Designing a small helical binder for an aldehyde-activating protein

A site built from strands and loops poses a mixed chemical problem: a binder must cover exposed hydrophobic side chains without stranding the polar groups beside them. The target here, an aldehyde-activating protein from Alphaproteobacteria, presents such a surface.

Target sequence: MLISGQCLCGAVHYRGETEPQFQVKCYCTDCRKSSAAGHAAMMGFAREAIAVSGEVKEFHSRADSGTEVARAFCPICGSGIYSKNAAMPHLIFLRASTLDNPDLFAPQIVVWAARAPSWDPVAKGIQAFSEGPPRG

Starting binder, 74 residues: MSRREKRRAYIRALAEEDFEEALRITLAMAGKEAEQLKENVSKMNDEEKRKFFKSLVLYFFGADYDEALEELQQ

Computed backbone of the complex, before any changes:
């Protein structure tokens, strides 16, 4: 699969040729606030398979799971580009909203569905989990 | 069954395309979503099941399928 995308202003862009390992809509509070929408739409790839060009700024925070998360955005236009989760150090999660072809995003699950705001309901026909990944 | 044992059994089921076994393991971990998971899977063909159950490796186990498959051989 050929993947490419860019921020609103074009200063940050990415490219890769690989298959996504994970395609998710996440309704957790951090994802809602960082996406400027009711949820984040994310595609997980091996980090080495995605080349990111241009300058990003990262905001670091701690997820409800206790794991550190870095969220990268374009410092010029503010577009969210990707996140990195310290529990999955080999993965990069690209924001599907920045894809040059947005129809490549094919989410297979929804997580944190219990937090969906009334104006951004969980779509029917996709497996939804009320909470995040089980802690094991 | 331990988390590691569940992961090993699940990866083996995927490698063997034993989607009934993959479903059984995920139902045990799905909690209150188990009925919806069973219903959703009942509507999938084999290609859809393969893609779906591979996507759950990351959700349930935090693991990459190819890496987990290599570990199974140890």
């Amino acid at each position: 699969m050929l993947i490419s995308g860019q921020c609103l202003c074009g200063a940050v862009h990415y490219r890769g040729e690989t298959e996504p390992q994970f395609q998710v809509k996440c309704y957790c509070t951090d994802c809602r606030k960082s996406s400027a929408a009711g949820h984040a739409a994310m595609m997980g790839f091996a980090r080495e398979a995605i080349a990111v060009s241009g300058e990003v700024k990262e905001f670091h925070s701690r997820a409800d799971s206790g794991t550190e998360v870095a969220r990268a955005f374009c410092p010029i236009c503010g577009s969210g580009i990707y996140s990195k989760n310290a529990a999955m150090p080999h993965l990069i999660f690209l924001r599907a909203s920045t894809l040059d072809n947005p129809d490549l995003f094919a989410p297979q699950i929804v997580v944190w569905a219990a937090r969906a705001p009334s104006w951004d309901p969980v779509a029917k026909g996709i497996q939804a989990f009320s909470e995040g990944p089980p802690r094991g | 069954m331990s988390r590691r044992e569940k992961r090993r059994a699940y990866i083996r089921a995927l490698a063997e395309e034993d989607f009934e076994e993959a479903l059984r393991i995920t139902l045990a971990m799905a909690g209150k979503e188990a009925e919806q998971l069973k219903e959703n899977v009942s509507k999938m063909n084999d290609e859809e099941k393969r893609k779906f159950f591979k996507s759950l490796v990351l959700y349930f186990f935090g693991a990459d399928y190819d890496e987990a498959l290599e570990e199974l051989q140890q």

Every structure and outcome reflects a computational prediction of the interface, and none is measured. Each trial alters the template, the best design so far. Substitutions are always in the binder, and the residues they contact are the target's.

(1) E33D shortens a glutamate that touches F129 and hydrogen-bonds to S130, while Y59H replaces a tyrosine nestled among F22, I109, V111, F129 and G132 through P134. Predicted binding is essentially unchanged, and the template stays. D33 keeps the S130 bonds, whereas H59 loses F22, both prolines and a hydrogen bond to the G132 backbone. Opposing effects may cancel.

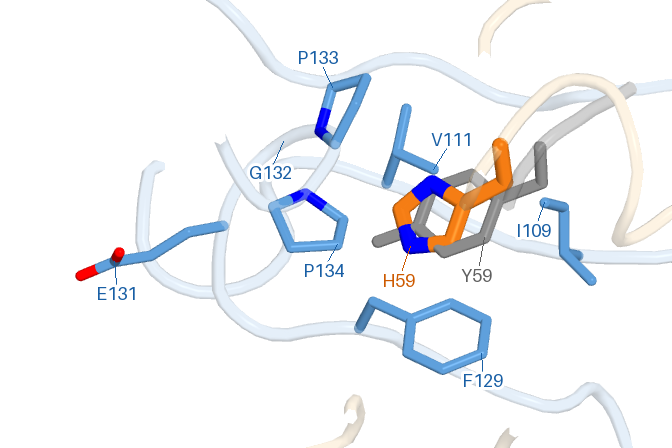
Y59H beside I109, V111 and F129, with the old side chain gray, the new one orange and target residues blue. Each close-up shows one of several predicted models, with close polar atoms joined by dashes; the text counts only contacts that most of the models share.

(2) S55A removes the hydroxyl from a helix 4 serine resting against Q108. The variant is predicted to bind better and becomes the template. A55 touches F22 as well as Q108, suggesting that a methyl group suits this aromatic neighbor better.

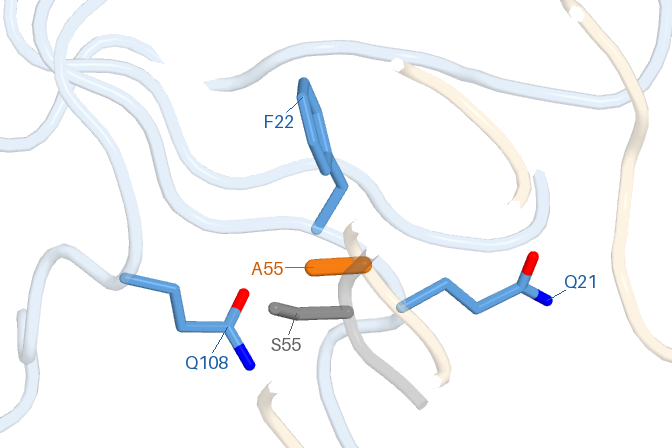
S55A near target residues Q21, F22 and Q108.

(3) Q36L replaces a helix 3 glutamine hydrogen-bonded to Q127 and the A128 backbone, and Y59L removes the ring from the pocket around V111 and F129. The pair is computed to be unfavorable and is dropped. L36 cannot form those bonds, and L59 no longer reaches V111, G132 or P134. Either loss could be responsible.

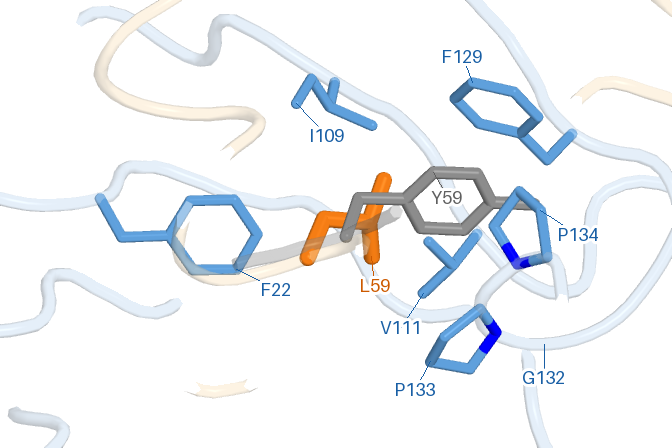
Y59L among target residues F22, I109, V111 and F129.

(4) Y59F deletes only the hydroxyl that bonds to the G132 backbone. The change is computed to be neutral, so tyrosine stays. F59 retains the pocket contacts and adds F22, implying that the ring matters more than its hydrogen bond.

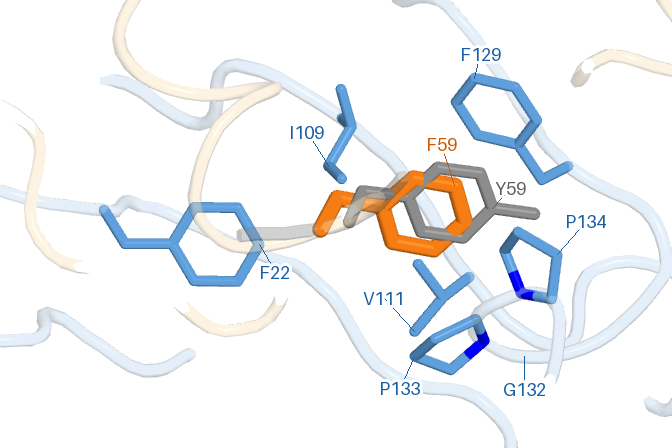
Y59F with target residues F22, F129 and G132.

(5) E33S removes the helix 3 carboxylate that bonds to both the backbone and side chain of S130. This design is predicted to bind worse and is set aside. Serine still touches F129 and finds the A128 backbone, but that apparently cannot replace the hold on S130.

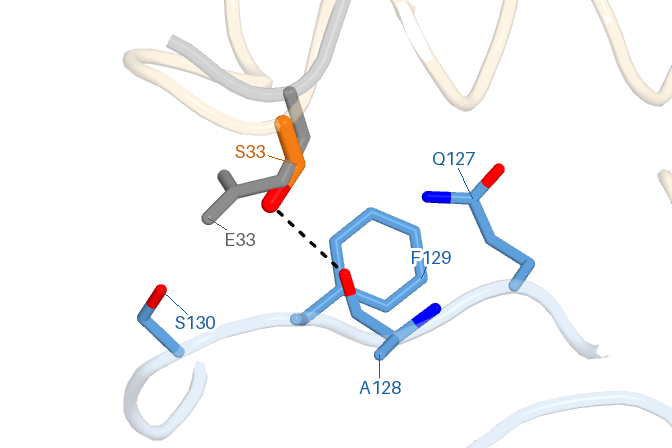
E33S alongside target residues Q127 through S130.

(6) Q36H changes the glutamine bonded to Q127 and A128, while A55I enlarges the alanine against F22 and Q108. Together they are computed to be unfavorable, and neither is kept. H36 only grazes Q127, and I55 gains no new partner. Lost hydrogen bonds, crowding by the branched isoleucine, or both may be at work.

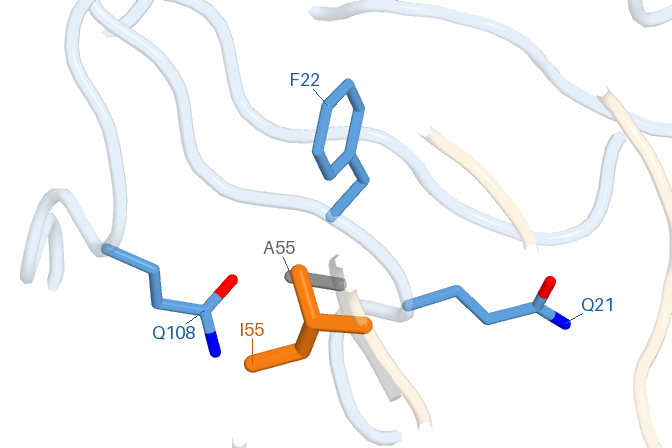
A55I near target residues Q21, F22 and Q108.

(7) Q36F and A55L place hydrophobic bulk at the same positions, which face Q127 and A128, and F22 and Q108, respectively. The variant is predicted to bind far worse and is discarded. No reliable bound arrangement emerges, so contacts cannot explain the result.

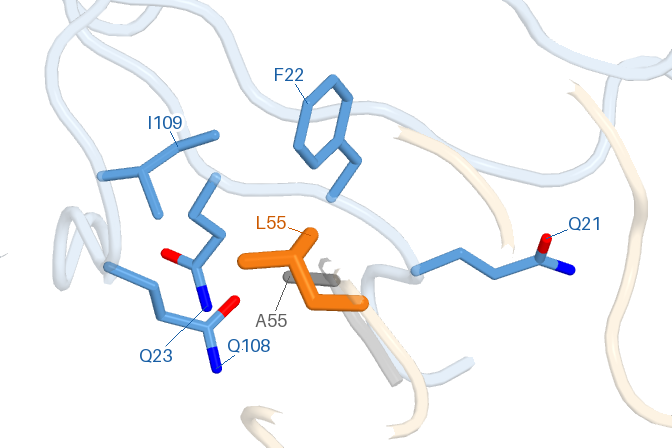
A55L with target residues F22, Q108 and I109.

(8) E33D, at the carboxylate bonded to S130, is combined with Y59F, at the ring contacting V111, F129 and G132. This pair is predicted to bind better and enters the template. D33 preserves the hydrogen bonds and also lies against S130, F59 adds F22, and binder L56 reaches I109. Because Y59F alone is neutral, the shorter acid probably contributes, at least alongside phenylalanine.

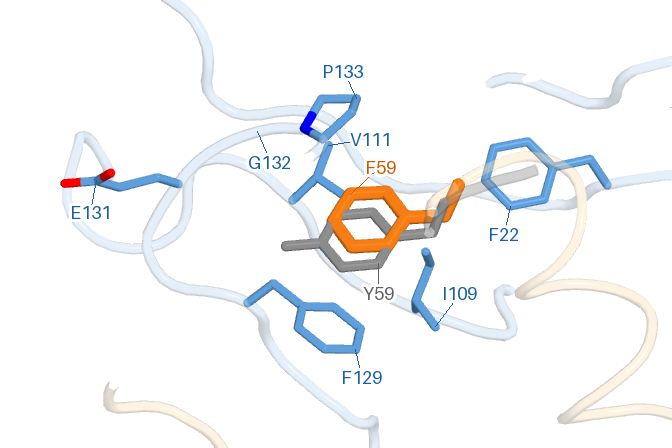
Y59F amid target residues F22, I109, V111 and F129.

(9) E47A trims a helix 4 glutamate that has no persistent target contact. Predicted binding stays about level, and the template is retained. Alanine is equally uninvolved, consistent with a position outside the interface.

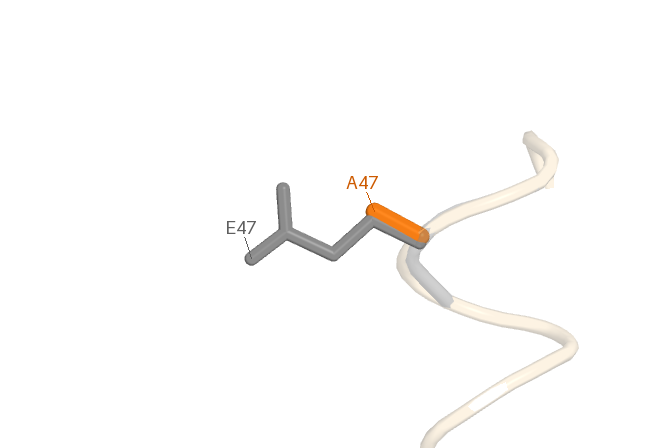
E47A, with no target residue close enough to draw.

(10) N40L replaces a helix 3 asparagine hydrogen-bonded to Q127, and K51R alters a lysine that brushes Q108. The combination is computed to be unfavorable and is not adopted. L40 lies along G125, I126 and Q127, while R51 remains marginal. Nonpolar contact seems a poor exchange for the amide's hydrogen bond, although arginine's effect is not separated.

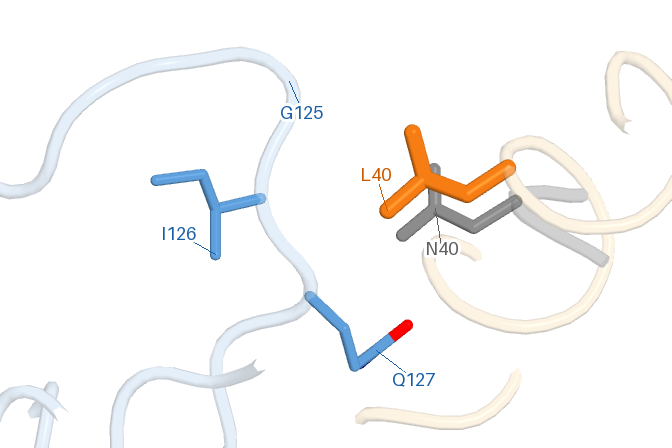
N40L beside target residues G125, I126 and Q127.

(11) D33A strips the carboxylate from the residue contacting F129 and bonding to S130. The design is predicted to bind worse, so aspartate stays. A33 retains only F129. As with serine, the likely cost is the loss of hydrogen bonds to S130.

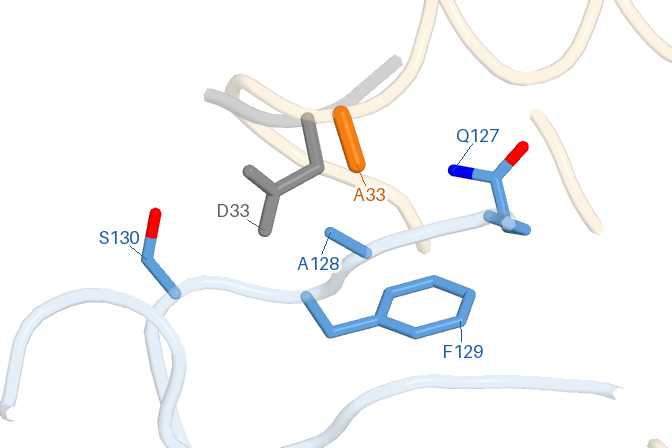
D33A near target residues F129 and S130.

(12) K54R and E67V change residues lacking stable target contacts, while L58V shortens a leucine against F22, M88, L91 and F93. The trio is computed to be favorable and is carried forward. R54 skims Q21, V58 trades M88 for Q21, and V67 brings helix 5 against H90. That added packing may help, but no substitution can be credited alone.

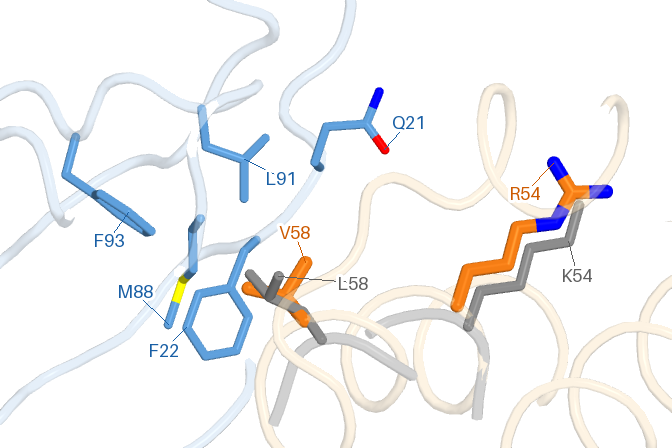
L58V and K54R with target residues Q21, F22, M88 and L91.

(13) D64P replaces a loop aspartate loosely touching Q21, A46, H90 and L91, and E70A trims a helix 5 glutamate with no steady partner. The result is predicted to bind better and becomes the template. P64 settles against Q21, H90 and L91, and binder V58 shifts from Q21 to M88, while A70 stays unengaged. Proline may stiffen the loop and supply nonpolar surface, though E70A could contribute.

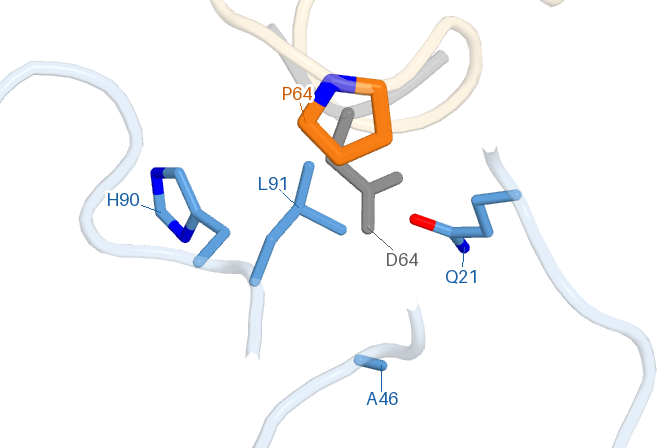
D64P among target residues Q21, A46, H90 and L91.

(14) E17G removes a loop side chain that makes no lasting target contact. It is computed to be neutral and is left out. Glycine also finds no partner, so this charge appears dispensable.

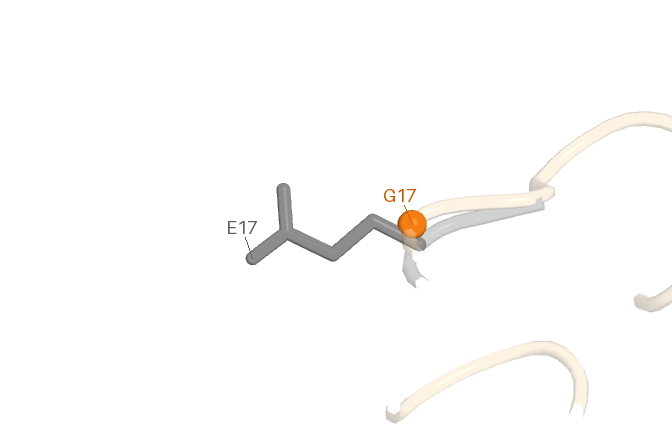
E17G, with no target residue within drawing range.

(15) T26A in helix 2 and V57L in helix 4 alter residues that do not consistently touch the target. The pair is computed to be favorable and joins the template. Neither new residue engages the target, though binder M29 gains P134 and binder L56 loses I109. Internal repacking is possible, but the contacts leave the gain unexplained.

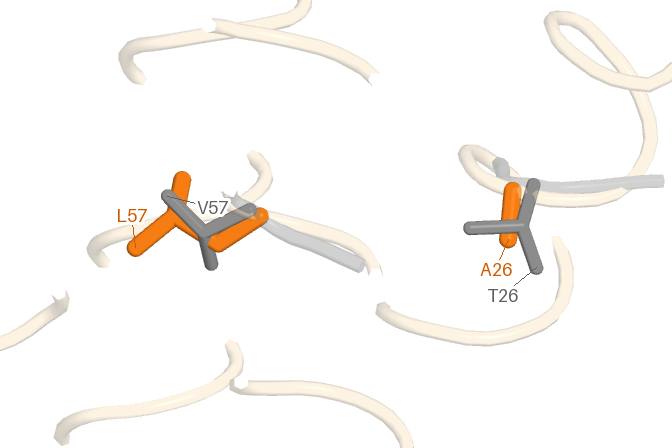
T26A and V57L, with no target residue near enough to show.

(16) E71D shortens a helix 5 glutamate that grazes H90. Predicted binding is much the same, and glutamate is kept. D71 loses that slight contact, which presumably contributes little.

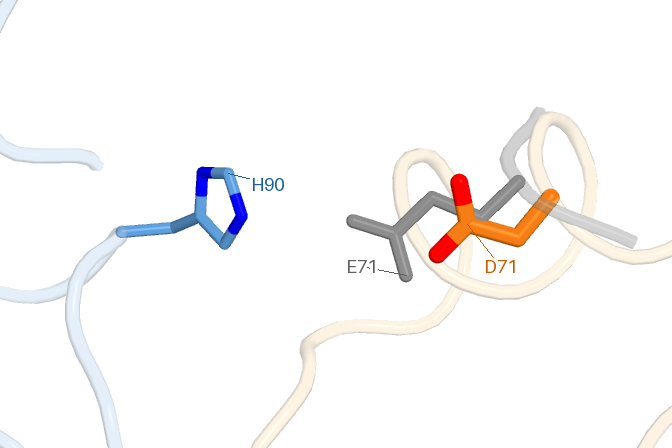
E71D with target residue H90.

(17) Q36E puts a charge on the residue bonded to Q127, and F59H changes the ring filling the pocket around V111 and F129. This variant is predicted to bind worse, leaving the template in place. E36 bonds to the A128 backbone instead of Q127, and H59 loses V111, G132 and P134. Since histidine is tolerated in trial 1, the lost amide may matter, but the effects are not isolated.

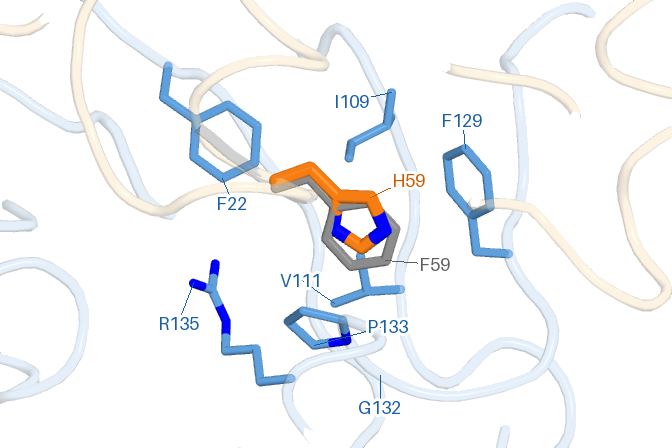
F59H among target residues F22, I109, V111 and F129.

The best design overall is that of trial 15, carrying T26A, E33D, K54R, S55A, V57L, L58V, Y59F, D64P, E67V and E70A. It is predicted to bind far better than the starting binder, with a confidently modelled interface.

Final sequence: MSRREKRRAYIRALAEEDFEEALRIALAMAGKDAEQLKENVSKMNDEEKRKFFRALLVFFFGAPYDVALAELQQ

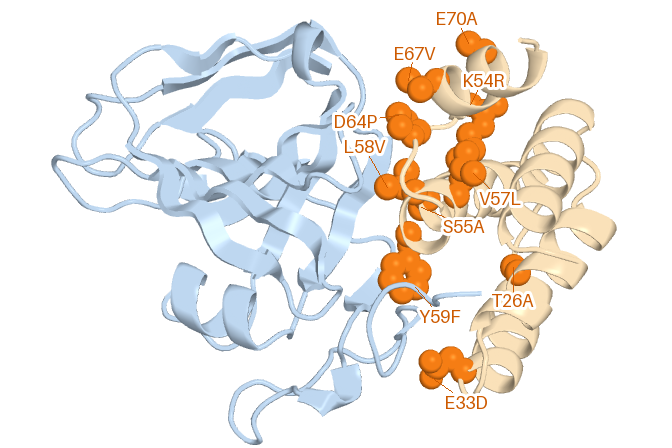
The final complex, with the target pale blue, the binder pale orange and side chains that differ from the start as orange spheres.

The predictions favor a hydrophobic center bordered by hydrogen bonds. At the center, binder position 59 suits a phenylalanine or tyrosine ring against the target's I109, V111, F129, P133 and P134, with binder L56 and F60 also covering F129. Position 55 favors alanine over serine beside the target's F22. Compact nonpolar residues at 58, 64 and 67 cover the target's M88, H90 and L91, although their support comes from combined substitutions.

Along the polar border, the predictions favor a carboxylate at binder position 33 for the target's S130, and amides at 36 and 40 for its Q127. The clearest thing to avoid is removing that carboxylate. Replacing either amide, enlarging residue 55 or putting leucine at 59 also accompanies weaker predicted binding, though each is tested only alongside another change.